Scientist: The target is pyruvate carboxylase subunit B, or possibly one domain of it, and the binder is a nanobody, numbered sequentially along its chain.

Target: MTKENGNEIAVKSTMPGIIIKIMVKVGEKVNEGDVTAILESMKMENDVKSPISGKVTRIFVKEDDTVNLDDILMIIKS

Starting nanobody: EVQLVESGGGLVQAGGSLRLSCVASGIGASLNSMAWYRQPPGNERDWVATILGTNTYYADSVKGRFTVSRDNAKNTLYLQMNSLEPEDTATYYCWDLLRNIWGQGTLVTVSS

The predicted pose of the binder on its target:
Amino acid sequence: MTKENGNEIAVKSTMPGIIIKIMVKVGEKVNEGDVTAILESMKMENDVKSPISGKVTRIFVKEDDTVNLDDILMIIKS
Amino acid sequence: EVQLVESGGGLVQAGGSLRLSCVASGIGASLNSMAWYRQPPGNERDWVATILGTNTYYADSVKGRFTVSRDNAKNTLYLQMNSLEPEDTATYYCWDLLRNIWGQGTLVTVSS
Repeated sequence: MTKENGNEIAVKSTMPGIIIKIMVKVGEKVNEGDVTAILESMKMENDVKSPISGKVTRIFVKEDDTVNLDDILMIIKS
Repeated sequence: EVQLVESGGGLVQAGGSLRLSCVASGIGASLNSMAWYRQPPGNERDWVATILGTNTYYADSVKGRFTVSRDNAKNTLYLQMNSLEPEDTATYYCWDLLRNIWGQGTLVTVSS
């Protein structure tokens, strides 16, 4: 029997800001470090990178959304 | 540190209902960003439902039959499961998305 434990991880916002662009789509494969979204904070663009390699399974935000520290943006399954 | 414990699983006939509970314990526990997943016997773990703040999201297979909710006073996440089908048979897990903490699961068996 194959046992699966916690291979999902949530991509979280590291700062308050506004989502400028979502760089990925549900179903897309990403590598660790790939840019998944671009966030504007303090008039600067900040890359939000995937913490693991895997597939994007859910996206909870859209362009122009305001986000706060630790808001959940999407889920990656490795 | 926060721990999650699921309960409320059991054997139920098709068409029946169950309510699962996921109790969060530990100082500062918060249920703001939580999800339910399930793992059918011999299969991969599948997404069931997510609650982020006031927004709820459901897998197509459970939409209209399952409802996720929480009671912050009790630090408890709920999954109300109605119109259960044999295909809902699985071990159900709660997940704290922010802290990346999983419960140990509660088994639901739906008999025809």

What is the site like?

Colleague: It combines hydrophobic target residues, such as Ile9, Ala10 and Ile75 on strands and Phe60 and Ile72 in loops, with charged ones, including Glu8, Arg58, Asp70 and Asp71. All structures here, and all verdicts on binding, are computed rather than measured.

Scientist: Does the nanobody mutation p.Asn32Arg increase binding, decrease it or leave it unchanged?

Colleague: Predicted binding is about unchanged, so the starting design remains the current lead. Asn32 in CDR1 has no steady contact, and arginine only grazes the target's Asp71.

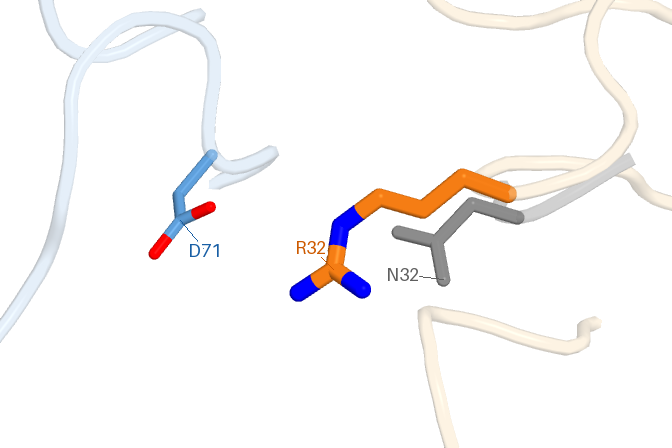
Position 32 with p.Asn32Arg near Asp71, with the old side chain gray, the new one orange and target residues blue. Each close-up shows one of several predicted models, with close polar atoms joined by dashes; the text goes by what most predictions agree on, which may be fewer bonds.

Scientist: Is p.Ser33Val/p.Leu97Ile expected to enhance or reduce affinity?

Colleague: To reduce it sharply, with no reliable pose. Ser33 in CDR1 rests on the target's Ile72, and Leu97 in CDR3 on its Ala10, Ile72 and Ile75. Branching near the backbone may fit poorly, but either mutation could be responsible.

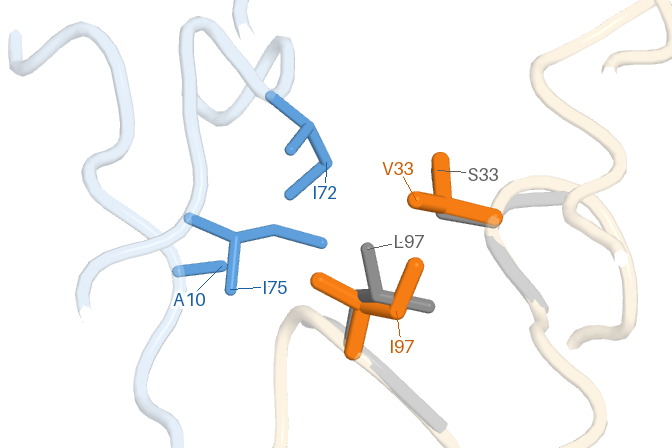
The p.Ser33Val/p.Leu97Ile variant laid onto the earlier pose, by the target's Ala10, Ile72 and Ile75.

Scientist: Does p.Tyr57Phe bind more tightly than the current lead?

Colleague: Yes, in the prediction, and it becomes the current lead. Both rings at this CDR2 position pack against the target's Phe60. The contacts don't explain the gain, though losing the hydroxyl may suit a nonpolar neighbor.

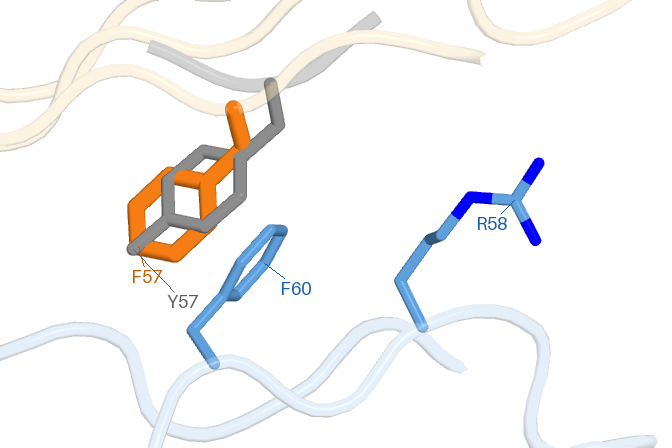
The p.Tyr57Phe site with the target's Arg58 and Phe60.

Scientist: Should p.Ser33Arg be avoided?

Colleague: Yes, predicted binding plunges and no dependable pose emerges. A long, charged side chain probably cannot fit where serine meets the target's Ile72.

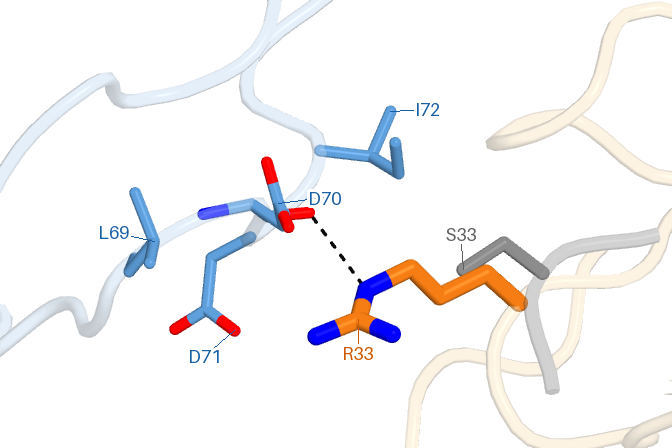
The p.Ser33Arg site with target residues Leu69 through Ile72.

Scientist: How would you classify p.Trp95Asp/p.Ile101Phe?

Colleague: As a large predicted decrease, with the pose uncertain. In CDR3, Trp95 covers the target's Glu8, Ile9 and Ile75, while Ile101 has no steady contact. Trading that ring for a negative charge near Glu8 is the likelier cause, though the trial doesn't isolate it.

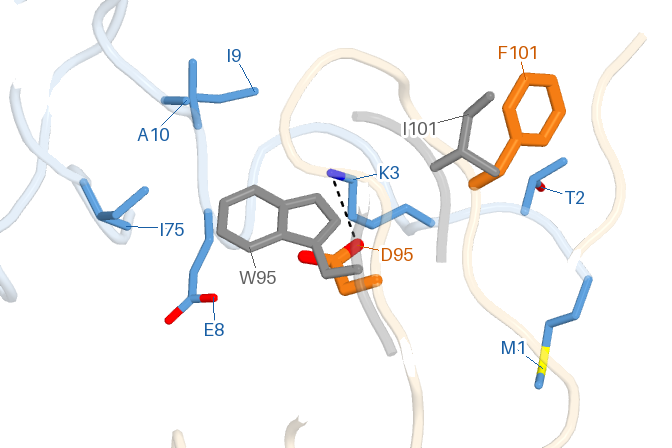
The p.Trp95Asp/p.Ile101Phe sites with target residues including Glu8, Ile9 and Ile75.

Scientist: Is p.Thr54His/p.Phe57Tyr enhancing or reducing?

Colleague: Strongly reducing, by prediction. Position 54 in CDR2 has no steady contact either way, and Tyr57 still meets the target's Phe60, but framework Arg45 loses its packing and hydrogen bond with the target's Asn5. Restoring tyrosine undoes the earlier gain, yet may not explain the whole drop.

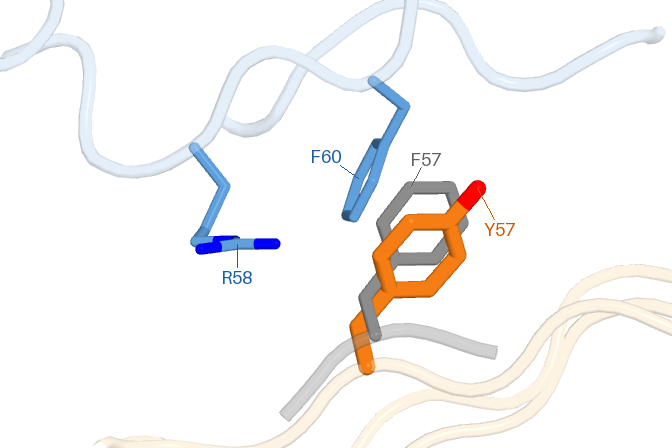
The p.Phe57Tyr site with the target's Arg58 and Phe60.

Scientist: Does p.Phe57Pro tighten binding?

Colleague: No, modelled binding is far weaker. Proline still touches the target's Phe60, but it lacks an aromatic face and may distort the CDR2 backbone.

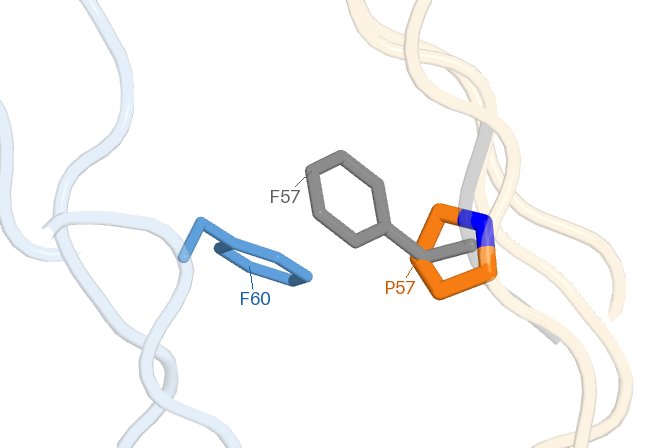
The p.Phe57Pro site with the target's Phe60.

Scientist: Is p.Leu52Asp one to avoid?

Colleague: Yes, expected binding falls steeply, and the nanobody finds no convincing placement. Leu52 in CDR2 lies against the target's Phe60 and Ile72. Aspartate would put a charge on that greasy patch, near the target's like-charged Asp71.

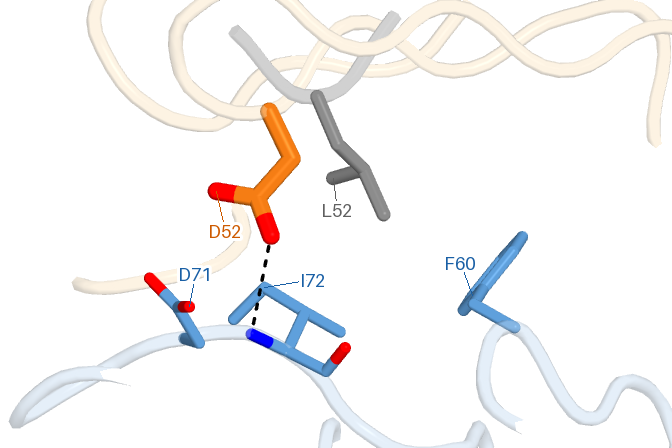
The p.Leu52Asp site with the target's Phe60, Asp71 and Ile72.

Scientist: Which way does p.Leu97Thr/p.Ile101Met move binding?

Colleague: Far down in the prediction, without a trustworthy pose. Threonine is shorter and more polar than leucine, so it plausibly covers the target's Ala10, Ile72 and Ile75 poorly. Ile101 has no steady contact to lose, but methionine could contribute.

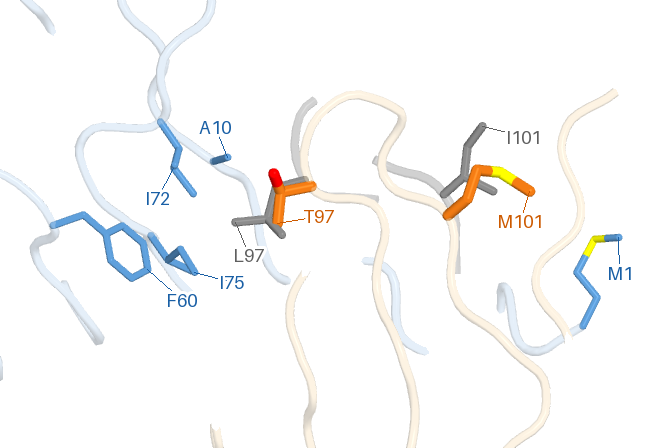
The p.Leu97Thr/p.Ile101Met sites with target residues including Ala10, Ile72 and Ile75.

Scientist: Would p.Ser33Asn enhance or reduce affinity?

Colleague: Neither is expected, so the current lead stands. Asparagine keeps serine's contact with the target's Ile72, suggesting room for a compact polar residue.

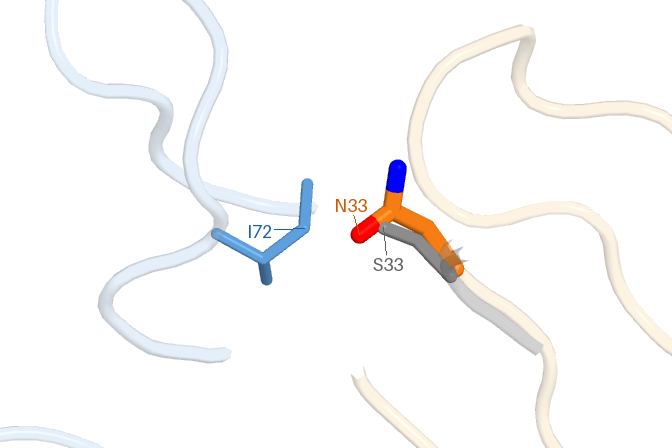
The p.Ser33Asn site with the target's Ile72.

Scientist: Does p.Asn32Arg/p.Gly53Arg bind more tightly?

Colleague: Yes, it is predicted to, and it becomes the current lead. Neither original residue has a steady contact. Now both arginines form salt bridges to the target's Asp71. Arg32 also meets its Asp70 and hydrogen-bonds to its Leu69 backbone, while Arg53 in CDR2 rests on its Asn68. Positive charge seems to suit this acidic loop. Arg32 alone was neutral earlier, which points to Arg53 or the pairing.

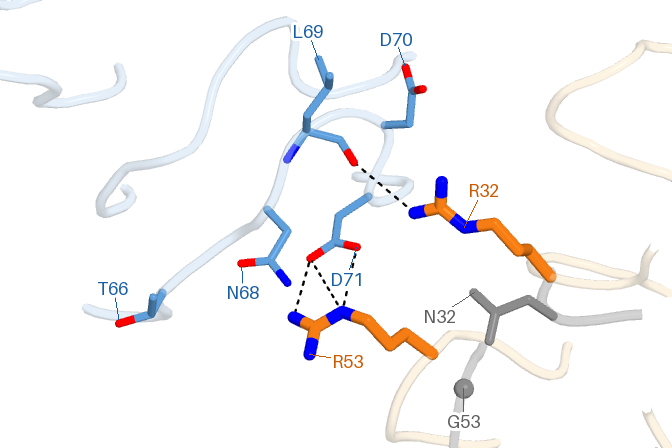
The p.Asn32Arg/p.Gly53Arg sites with target residues including Asn68, Leu69, Asp70 and Asp71.

Scientist: Should p.Arg32Pro/p.Leu52Phe be avoided?

Colleague: Yes, computed binding drops heavily. Proline loses Arg32's hold on the acidic loop. Phe52 keeps the target's Ile72 but trades its Phe60 for Asp71, and the nanobody's Leu97 leaves the target's Ile75. New framework contacts apparently don't compensate, and either mutation could be the cause.

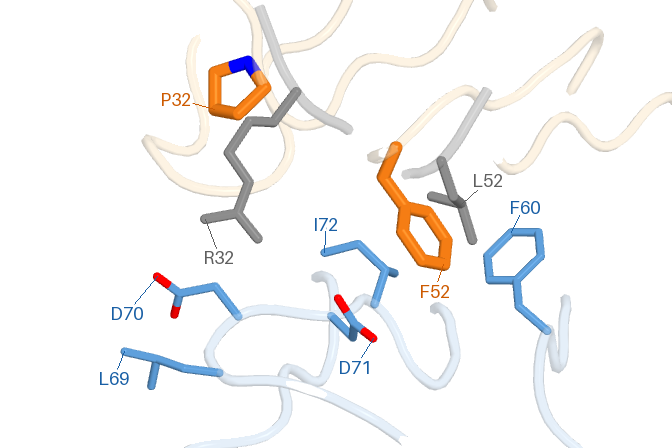
The p.Arg32Pro/p.Leu52Phe sites with the target's Phe60 and Leu69 through Ile72.

Scientist: How do you classify p.Leu98Asn?

Colleague: Essentially unchanged in the prediction, so it isn't kept. Leu98 in CDR3 packs against the target's Lys12, Asp70 and Ile72. Asn98 instead hydrogen-bonds to the Asp70 backbone, and its own backbone bonds to Lys12. These polar gains may offset the lost packing and the loss of Arg32's salt bridge.

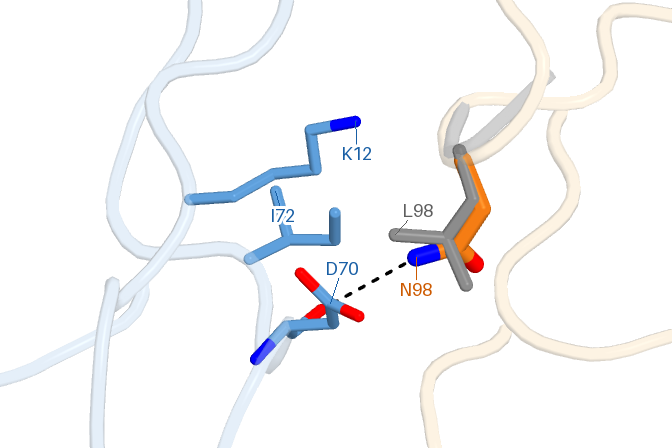
The p.Leu98Asn site with the target's Lys12, Asp70 and Ile72.

Scientist: Is p.Leu97Val/p.Leu98Phe expected to be enhancing or reducing?

Colleague: Reducing. Val97 keeps the target's Ile72 but no longer reaches its Ala10 or Ile75. Phe98 retains the target's Lys12 and Asp70 but loses Ile72, and Arg32 loses its polar bonds to the loop. Shortening residue 97 is a plausible cause, though not an isolated one.

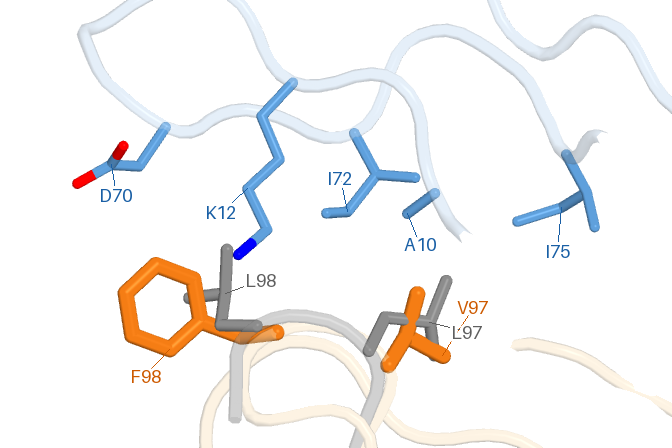
The p.Leu97Val/p.Leu98Phe sites with the target's Ala10, Lys12, Asp70, Ile72 and Ile75.

Scientist: Does p.Thr50Tyr/p.Leu98Asn bind more tightly than the current lead?

Colleague: Yes, modelled binding is tighter, and both mutations are carried forward. Thr50 in CDR2 touches only the target's Phe60, whereas tyrosine spans its Arg58, Phe60 and Ile75. Asn98 bonds as before, Leu97 gives up Ile75, and Arg32's salt bridge moves from Asp71 to Asp70. Since Asn98 alone was neutral, the broader ring probably supplies the gain.

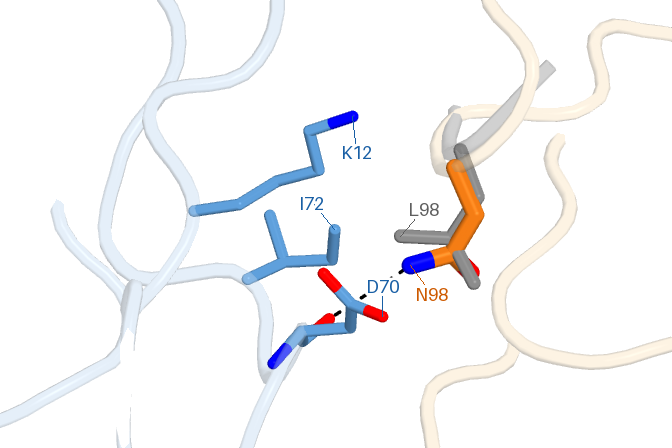
The p.Leu98Asn site with the target's Lys12, Asp70 and Ile72.

Scientist: Should we avoid p.Ser33Gln/p.Leu97His?

Colleague: Yes, predicted binding is much weaker, with no credible pose. Both original residues touch the target's Ile72, and Leu97 also covers its Ala10. Glutamine may be too long or histidine too polar, and the trial cannot separate them.

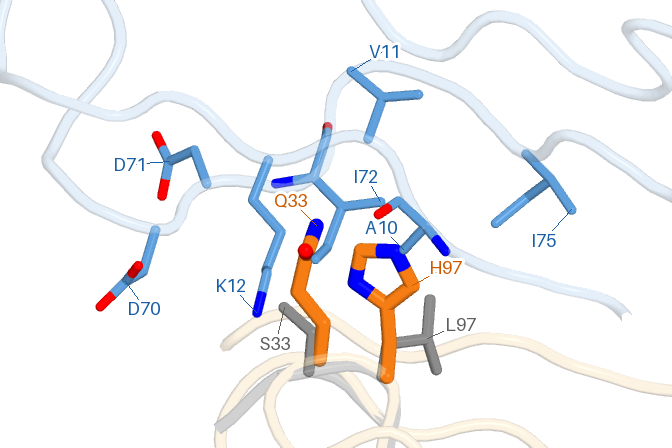
The p.Ser33Gln/p.Leu97His variant laid onto the earlier pose, by target residues including Ala10 and Ile72.

Scientist: Does p.Trp95Arg increase, decrease or preserve binding?

Colleague: It greatly decreases predicted binding. Arginine forms a salt bridge and a hydrogen bond with the target's Glu8 but abandons its Ile9 and Ile75. The pose shifts, Arg45 loses its own bridge to Glu8, and Leu97 leaves the target's Ala10. Charge pairing apparently cannot replace the ring's packing.

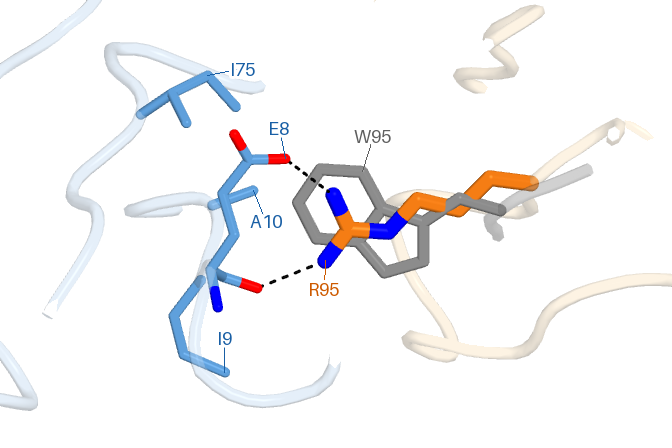
The p.Trp95Arg site with the target's Glu8, Ile9, Ala10 and Ile75.

Scientist: Which design comes out best?

Colleague: The one carrying p.Asn32Arg/p.Thr50Tyr/p.Gly53Arg/p.Tyr57Phe/p.Leu98Asn. It is predicted to bind far better than the start, with a confidently modelled interface.

Final nanobody: EVQLVESGGGLVQAGGSLRLSCVASGIGASLRSMAWYRQPPGNERDWVAYILRTNTFYADSVKGRFTVSRDNAKNTLYLQMNSLEPEDTATYYCWDLNRNIWGQGTLVTVSS

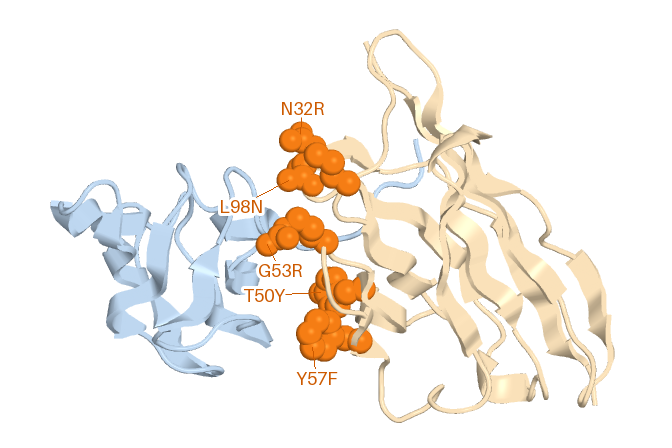
The final complex, with the target pale blue, the nanobody pale orange and side chains that differ from the start as orange spheres.

Scientist: So what does this target want from a binder?

Colleague: The predictions favor a hydrophobic center with charged edges. On the nanobody, that means Trp95 over the target's Ile9 and Ile75, leucines at 52 and 97 against its Ile72, and aromatic Tyr50 and Phe57 against its Phe60. Around these, Arg32 and Arg53 pair with the target's Asp70 and Asp71, while framework Glu44 and Arg45 pair with its Lys77 and Glu8. Position 33 accepts serine or asparagine, and 98 leucine or asparagine.

They disfavor charge at 33, 52 or 95, and proline at 57. Every variant replacing Leu97 also fares worse, though always alongside another mutation.